# Substitutions in an antibody Fv against a DUF4440 domain-containing protein

The target is a DUF4440 domain-containing protein from Chloroflexota: MDWVRFMNAGDVERLGSLFMPAAVWIPKDEPALEGWGAISGWFQRVFGSYQYQLSVSDPVVRFAGDWAVESARVLTIVAPLDGTESSTHNGAYTIIWRRRDDELWAIDRYIDDSG

The starting antibody Fv is: VH: QVQLQQSGPGLVKPSGTLSLTCAVSGASINSDYLWSWVRQSPGRGLEWIGGIYYGFGAFYSPSLKSRVTMSVDQPKNQFSLHLTSVTAADTAVYYCARQHISSSYWGQGTLVTVSS VL: DIQLTQSPSSLSVSVGDRVTITCRASQAISLFFAWYQQKPGKAPKLLLYAASKLASGVPSRFSGSGSGTDFTLTISSLQPEDFATYYCQHTGFISFFGGGTKVEIK

Modelled complex:
């Protein structure tokens, strides 16, 4: 679970190594963030103000050649860095992974769901 | 006001199962909070046992994980602790709690003695 | 597993003294850190959360600081009602308490 570890660390650079340049993040009830530029901009903004703690349960990964689909439930605690009230979110996600030329897997699509 | 009221036997035989229930009033058991159990052995400090985020799952102390289960009875608005294969080392005051990063509400505590 | 080491294990102090209690974590932790106060025969009471934020109803003489592995609870001027045992806690998904610090009024 490298991407969860990097989220929990607020490590935008290491997160960037997991995303395809043209990846799309589809948030629940929000416009899609298209490309690593938009996605990294979001990460830099939120990690400047919040610390995240994620726990993933019941992950299912299915492979089809150079593609994989991961779905899981995720519990997310979002704690403001100024120490004000945190929030807890119980949700789900689907990640569409693609195998790159270097044999490493990268995120092509990240899809948030309410669960 | 949120209130947590504990119930369960105060005496358990060795190798038996310790079972406690926490009844919640003033709020519903939901997924926003950790519904947890903490214990305190005589003359020792606090030990976190585990807790449930309702609808997601449970998190257990690594030292107790093999012997502990927790559950929620949502219709009765109660959550419970079960600890199996008890020994004298499990003698403690047991507390239930509703925990959030910025707040906590606690039950009254139940002394459970493990004795022949 | 995260180990939390509190020091000292006990203090004997006078009303009006400045009290400092430390908690050291075996791994770096961040805002998922709390302090609790417990009086004899009572359930623990949340004192500070997010390392430094006062819980509701906690007097301003209590303060907290630290990040990474080293955390400090300070009582700026001890009051008679502050006789208690104090515990640090890592509030991650798997939680741990420190061993406690008993503050006795001389």
């Amino acid at each position: 679970m490298d991407w969860v570890r990097f989220m929990n660390a607020g490590d935008v650079e290491r997160l960037g190594s997991l995303f395809m340049p043209a990846a799309v993040w589809i948030p629940k009830d929000e416009p899609a963030l298209e490309g690593w530029g938009a996605i990294s901009g979001w990460f830099q903004r939120v990690f400047g103000s919040y610390q995240y703690q994620l726990s993933v349960s019941d992950p299912v990964v299915r492979f089809a050649g150079d593609w994989a689909v991961e779905s899981a439930r995720v519990l997310t605690i979002v704690a403001p860095l100024d120490g004000t009230e945190s929030s807890t979110h119980n949700g789900a996600y689907t990640i569409i992974w693609r195998r790159r030329d270097d044999e490493l897997w990268a995120i092509d699509r990240y899809i948030d769901d309410s669960g | 006001q949120v209130q947590l009221q504990q119930s369960g036997p105060g005496l358990v035989k060795p190798s038996g199962t310790l079972s406690l229930t926490c009844a919640v009033s003033g709020a519903s058991i939901n997924s926003d909070y950790l519904w947890s159990w903490v214990r305190q052995s005589p003359g020792r400090g606090l030990e976190w046992i585990g807790g449930i985020y309702y609808g997601f799952g449970a998190f257990y102390s690594p030292s107790l994980k093999s012997r502990v289960t927790m559950s929620v009875d949502q219709p009765k608005n109660q959550f419970s602790l079960h600890l199996t294969s008890v020994t004298a080392a499990d003698t403690a005051v047991y507390y239930c709690a509703r925990q959030h990063i910025s707040s906590s509400y606690w039950g009254q505590g139940t002394l459970v003695t493990v004795s022949s | 597993d995260i180990q939390l080491t509190q020091s000292p294990s006990s203090l004997s102090v006078s009303v009006g003294d400045r009290v400092t209690i430390t908690c050291r974590a075996s791994q770096a932790i961040s805002l998922f850190f709390a302090w609790y106060q417990q009086k004899p025969g009572k359930a623990p009471k949340l004192l500070l959360y997010a390392a430094s934020k006062l819980a509701s109803g906690v007097p301003s003489r209590f303060s907290g600081s630290g990040s990474g592995t080293d955390f400090t609870l300070t009582i700026s001027s001890l009051q008679p009602e502050d006789f208690a045992t104090y515990y640090c806690q890592h509030t991650g998904f798997i939680s741990f308490f420190g061993g406690g610090t008993k503050v006795e009024i001389k």

Numbering is sequential along each chain, and binder residues are marked VH or VL. The site is a face of strands with adjoining loops. VH Tyr53, Phe56 and Phe59 and VL Phe93 gather around target Leu75, while VL Phe32 covers target Gln51, Gln53, Ile77 and Ala79. CDR-L1 hydrogen-bonds to target Gln51, and CDR-H3 rests against target Ser86. All structures and binding outcomes here are computed predictions, not measurements.

Trial 1. There is reason to expect that VH Ser102 to Tyr with VL Gly92 to Asn weakens binding. The original residues only graze target Glu85 and Gln53, respectively. The larger replacements may lack room, but the variant cannot be placed reliably on the target. The starting Fv remains the working design.

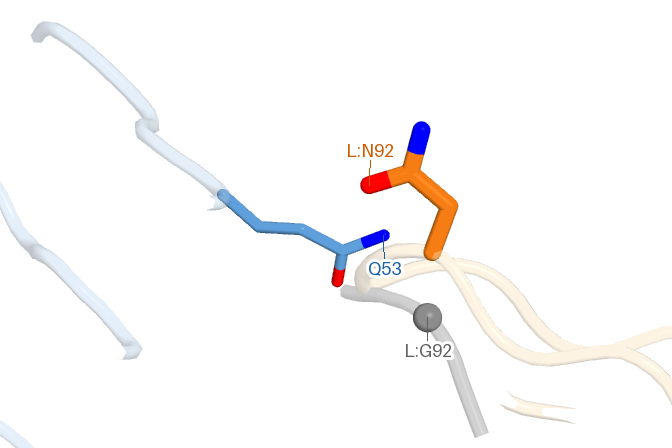
VL Gly92 to Asn near target Gln53, with the old side chain gray, the new one orange and the target blue. The close-ups each come from a single predicted structure, whose polar contacts are dashed; some don't hold up in repeat predictions, and the text doesn't count them.

Trial 2. With VH Phe56 to Gln and VH Phe59 to Val, predicted affinity falls sharply. Both rings lie against target Ser55 and Leu75, and VH Phe56 also reaches target Ser57, Arg73, Val74 and Asn90. No dependable complex emerges, plausibly because a polar amide and a short branch cannot replace that aromatic surface.

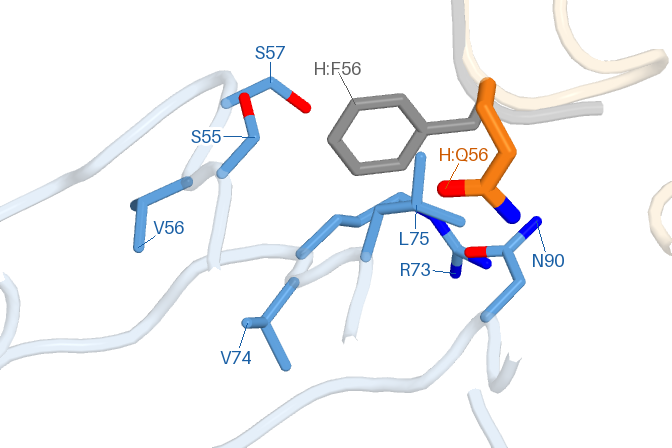
VH Phe56 to Gln, overlaid on the earlier pose, near target Ser55, Ser57, Arg73 and Leu75.

Trial 3. Against the target, the VH Gly57 to Pro form is predicted to outperform the working design. Glycine makes no lasting contact, whereas the proline ring meets target Ser57. Proline also restricts the backbone, which may steady CDR-H2 beside VH Phe56. The substitution is kept.

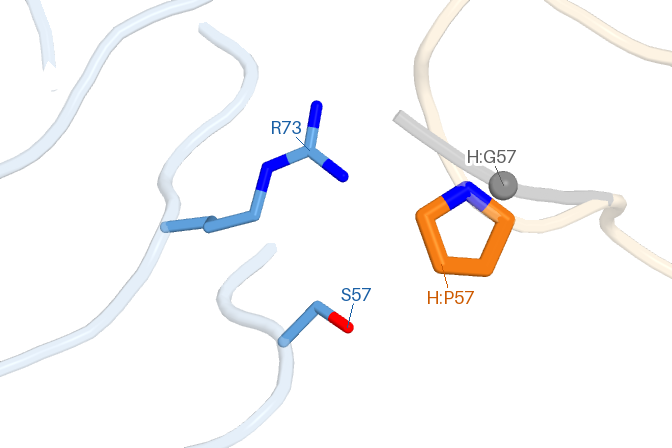
VH Gly57 to Pro near target Ser57 and Arg73.

Trial 4. VL Ser30 to Arg with VL Thr91 to Ser is expected to strengthen binding. Before and after, VL position 30 lies against target Gln51 and VL position 91 brushes target Gln53. The VL Leu31 backbone regains its starting hydrogen bond to target Gln51, suggesting a better-seated CDR-L1. Both substitutions are kept, though neither can be credited alone.

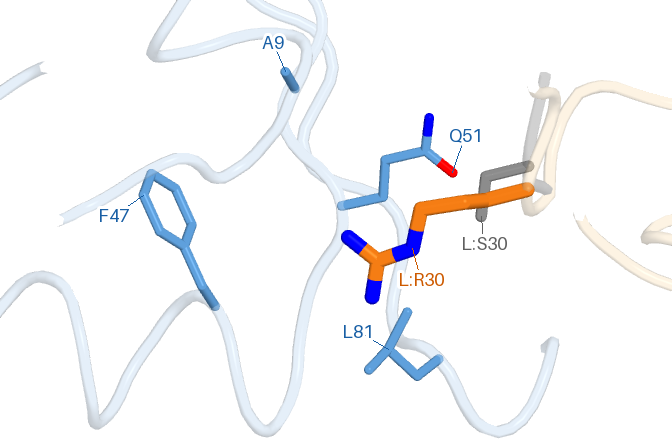
VL Ser30 to Arg near target Ala9, Phe47, Gln51 and Leu81.

Trial 5. With VH Tyr54 to Trp and VL Gly92 to Arg, modelled affinity falls. Either ring only skims target Asn90, while arginine turns a faint contact with target Gln53 into packing and a hydrogen bond. These contacts do not explain the loss; perhaps CDR-L3 needs glycine's small size or backbone freedom.

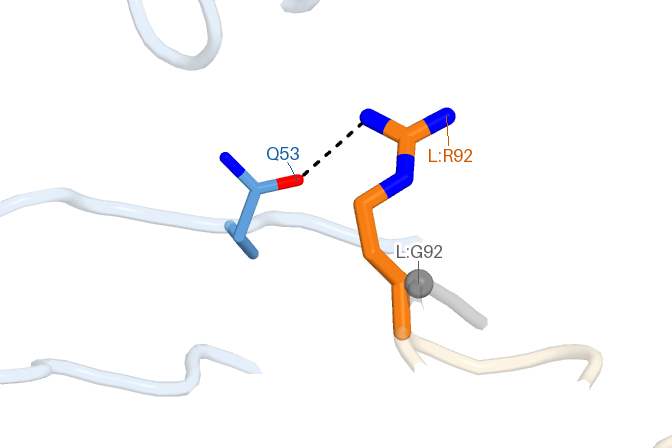
VL Gly92 to Arg beside target Gln53.

Trial 6. The form with VH Tyr53 to Phe and VL Phe93 to Val is predicted to perform worse than the working design. The VH ring still meets target Leu75 and Thr88. VL Phe93 spans target Gln53, Leu54, Ser55, Leu75 and Ile77, of which valine reaches only Ser55. Lost hydrophobic cover is a likely cause, although VH Phe56 and His100 also shed contacts.

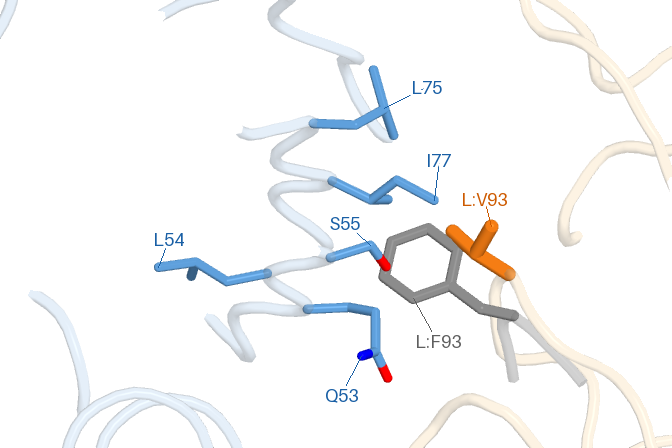
VL Phe93 to Val near target Gln53, Ser55, Leu75 and Ile77.

Trial 7. Together, VH Phe59 to Tyr, VH His100 to Asn and VL Arg30 to Leu are expected to make binding much weaker. Tyrosine gains a hydrogen bond to target Ser55 but leaves Leu75, and asparagine loses histidine's hold on target Glu85 and Ser86. Leucine adds contact with target Leu81, apparently too little when VH Tyr53 and Phe56 also lose some packing.

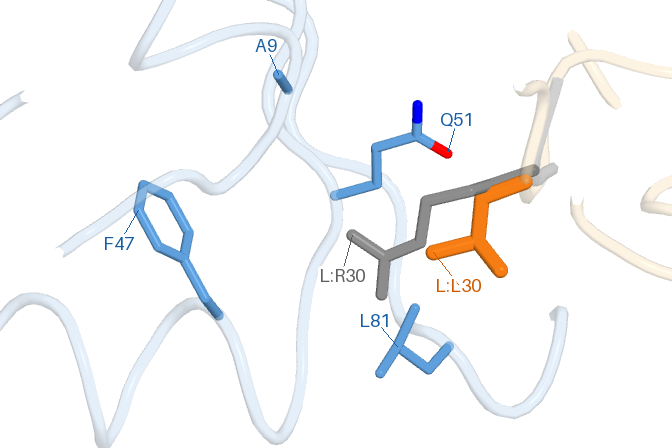
VL Arg30 to Leu near target Gln51 and Leu81.

Trial 8. With VH Phe56 to Trp, VH Gln99 to Met and VL Arg30 to Gly, computed affinity drops steeply. The larger ring trades target Ser55 for Asn90, glycine nearly lets go of target Gln51, and VH position 99 has no steady contact either way. New VL backbone hydrogen bonds to target Gln51 and Gln53 do not compensate, and no single cause can be separated.

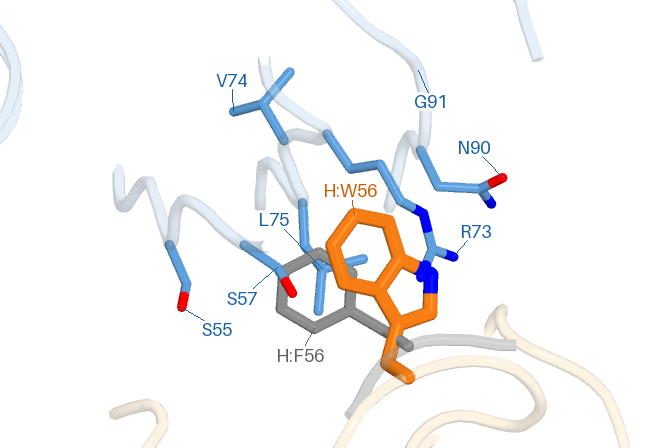
VH Phe56 to Trp near target Ser55, Arg73, Leu75 and Asn90.

Trial 9. The form with VH Pro57 to Leu and VL Gly92 to Glu is predicted to trail the working design. Leucine still meets target Ser57, and glutamate hydrogen-bonds to target Gln51 while leaning on Gln53. However, VH Tyr53, Gly55 and His100 lose contacts with target Thr88, Arg73 and Glu85, respectively. Replacing proline and glycine may shift the loops.

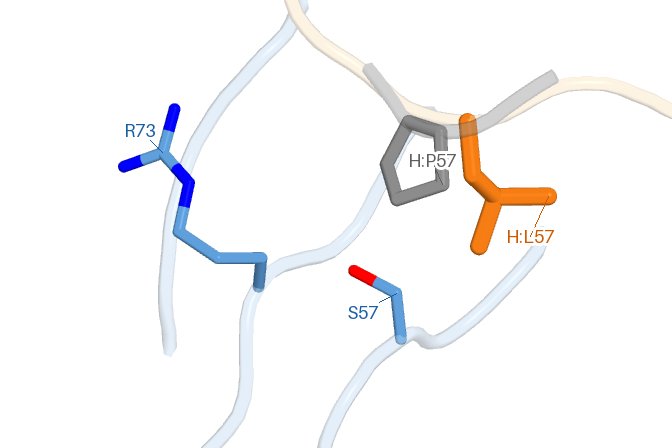
VH Pro57 to Leu near target Ser57 and Arg73.

Trial 10. VH His100 to Ser with VL Leu31 to Ile is expected to make binding neither stronger nor weaker. Serine gives up target Glu85 and Ser86, while isoleucine keeps the backbone bond to target Gln51 but leaves Ala79. A new backbone hydrogen bond from VL Phe93 to target Gln53 may offset this. The pair is not adopted.

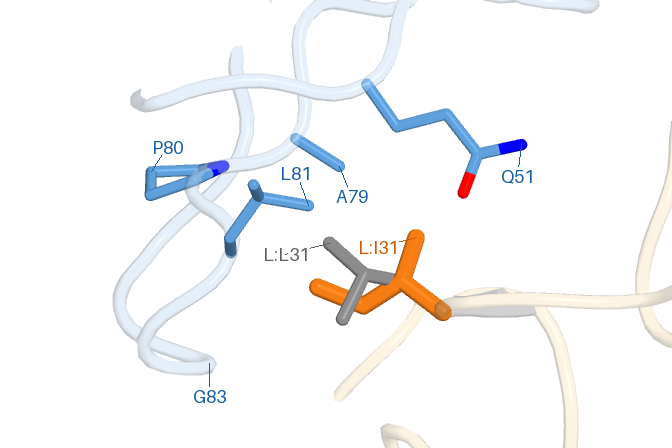
VL Leu31 to Ile near target Gln51, Ala79 and Leu81.

Trial 11. With VH Asp32 to Glu, VH Gly55 to Asp and VL Tyr49 to His, predicted affinity rises. VH position 32 advances from a faint contact to a backbone hydrogen bond with target Thr88, which may help. VH Asp55 keeps the backbone bond to target Arg73 but not Asn90, and VL position 49, in the framework, still grazes target Gly83. All three carry forward, their separate effects unknown.

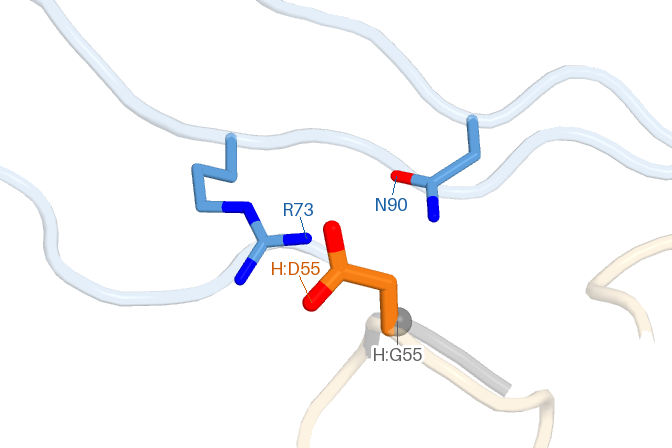
VH Gly55 to Asp near target Arg73 and Asn90.

Trial 12. The form with VH Tyr53 to Phe, VH Ile101 to Leu and VL Gly92 to Arg is predicted to perform far worse than the working design. Both VH replacements keep their partners, and arginine again bonds to target Gln53. The cost may lie elsewhere, as VH Glu32 and His100 lose hydrogen bonds to target Thr88 and Glu85.

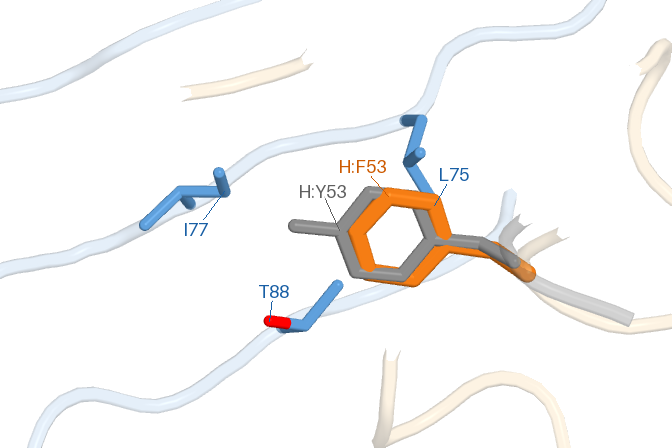
VH Tyr53 to Phe near target Leu75, Ile77 and Thr88.

Trial 13. There is reason to expect that VL Leu31 to Ser leaves binding about the same. Serine keeps the backbone bond to target Gln51 and adds one through its side chain, but gives up target Ala79 and Leu81. VL Lys53 releases target Asp82 and Gly83, while the VL Phe93 backbone bonds to target Gln53. Gains and losses seem to balance, and leucine stays.

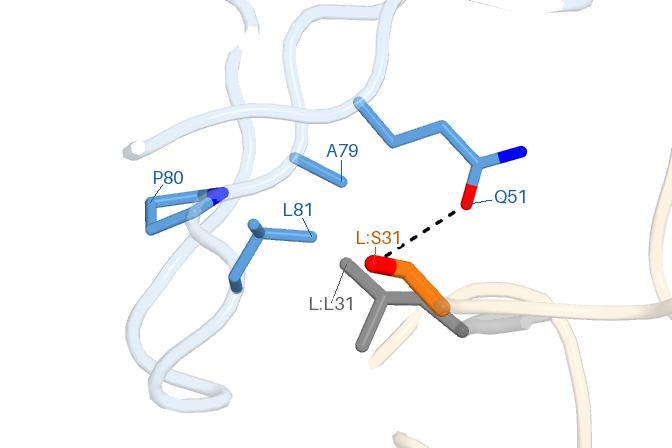
VL Leu31 to Ser near target Gln51, Ala79 and Leu81.

Trial 14. With VH Ser31 to Asp, VH Phe56 to Val and VL Leu31 to Phe, modelled affinity falls greatly. VH Ser31 only brushes target Thr88 and Asn90, whereas VH Phe56 and VL Leu31 are well engaged. Shrinking the ring that covers target Arg73, Val74 and Leu75 is a plausible cause, but there is no trustworthy structure to check.

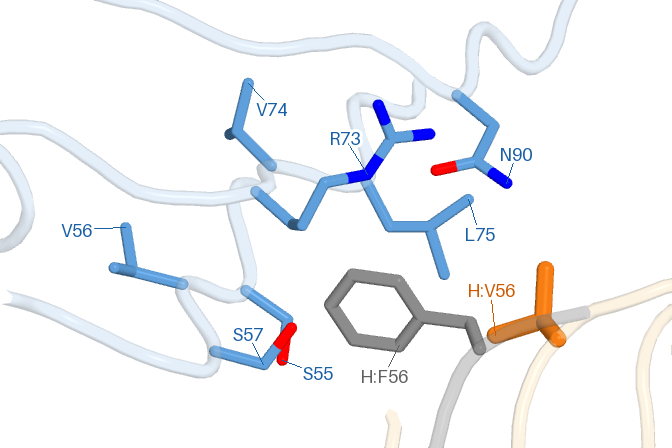
VH Phe56 to Val near target Ser55, Arg73, Val74 and Leu75.

Trial 15. The form with VH Ser31 to Arg, VL Leu31 to Asn and VL Phe32 to Tyr is predicted to fall far behind the working design. Arginine brings positive charge close to target Arg73, and VH Asp55 loses its backbone bond there, suggesting repulsion. Asparagine loses the backbone bond to target Gln51, while tyrosine preserves the old ring's contacts.

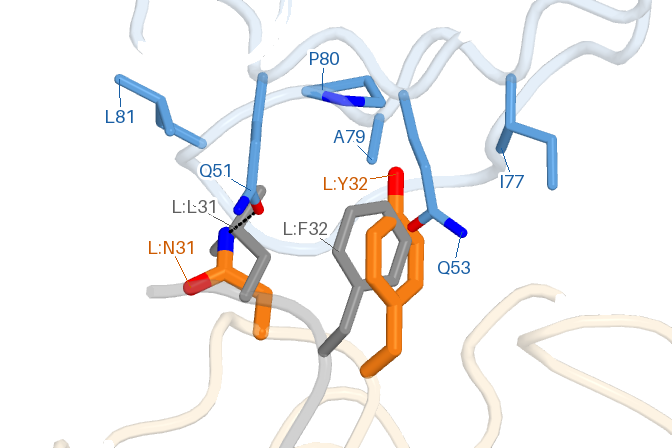
VL Phe32 to Tyr and VL Leu31 to Asn near target Gln51, Gln53, Ile77 and Leu81.

Trial 16. VH Glu32 to Gly, VL Leu31 to Gln and VL Phe93 to Tyr are together expected to weaken binding greatly. Glycine keeps the backbone bond to target Thr88. Glutamine leaves target Ala79, but it and tyrosine both add hydrogen bonds to the target's backbone. The contacts do not explain the decline, though burying polar groups may cost more than these bonds repay.

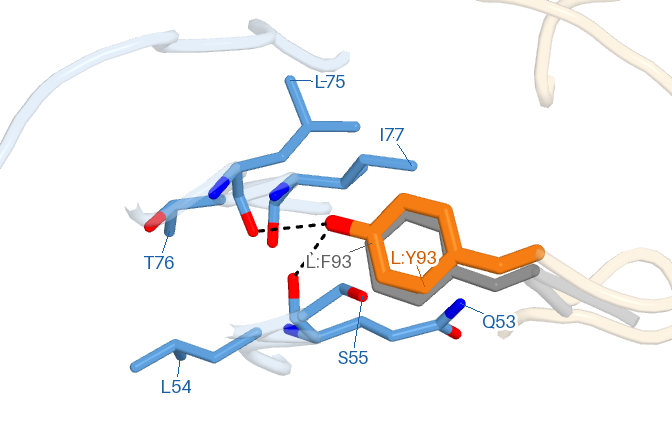
VL Phe93 to Tyr near target Gln53, Leu75 and Ile77.

Trial 17. With VH Glu32 to Leu, VH Ser102 to Thr and VL Leu31 to Ile, computed affinity rises. Leucine exchanges a backbone bond to target Thr88 for packing across Thr88, His89 and Asn90. Threonine keeps the hydrogen bond to target Glu85 and adds packing there. Isoleucine preserves its predecessor's contacts, and the VL Phe93 backbone bonds to target Gln53. Fuller packing may explain the gain, and all three are kept.

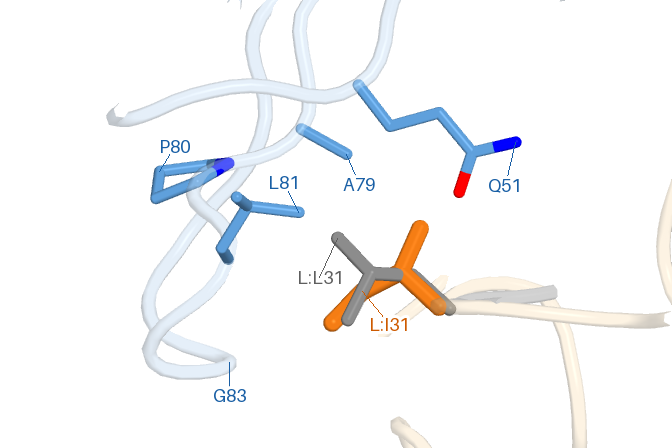
VL Leu31 to Ile near target Gln51, Ala79 and Leu81.

The design from trial 17 is the best overall, with a confidently modelled interface and predicted binding far better than at the start: VH: QVQLQQSGPGLVKPSGTLSLTCAVSGASINSLYLWSWVRQSPGRGLEWIGGIYYDFPAFYSPSLKSRVTMSVDQPKNQFSLHLTSVTAADTAVYYCARQHITSSYWGQGTLVTVSS VL: DIQLTQSPSSLSVSVGDRVTITCRASQAIRIFFAWYQQKPGKAPKLLLHAASKLASGVPSRFSGSGSGTDFTLTISSLQPEDFATYYCQHSGFISFFGGGTKVEIK

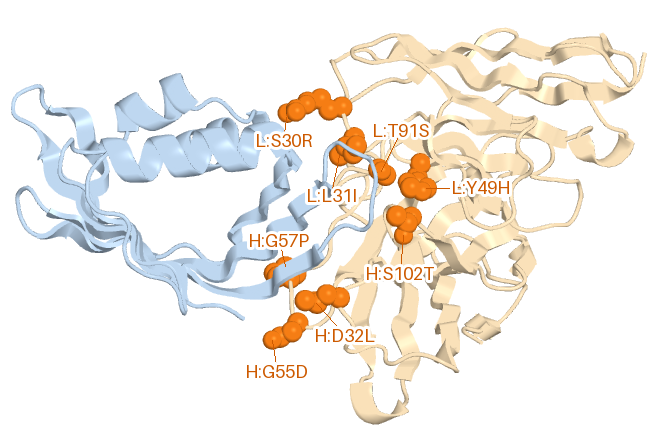
The final complex, with the target pale blue, the binder pale orange and side chains that differ from the start as orange spheres.

The predictions favor an aromatic core over target Leu75 and Ile77, made of VH Tyr53, Phe56 and Phe59 with VL Phe32 and Phe93. Every trial that alters one of these rings fares worse, although each includes other substitutions.

Around that core, they favor proline at VH 57 against target Ser57, the only gain traced to a single substitution, and a backbone hydrogen bond from VL 31 to target Gln51, which leucine, isoleucine and serine all support. VH Leu32 packed along target Thr88 to Asn90, VH Thr102 bonded to target Glu85 and VL Arg30 against target Gln51 belong to favored combinations, as do VH Asp55, VL His49 and VL Ser91.

With the same caution about grouped substitutions, the predictions argue against replacing VL Gly92, placing positive charge near target Arg73, and resizing the core rings or changing their hydroxyls. Extra hydrogen bonds alone are a poor guide to predicted affinity at this site.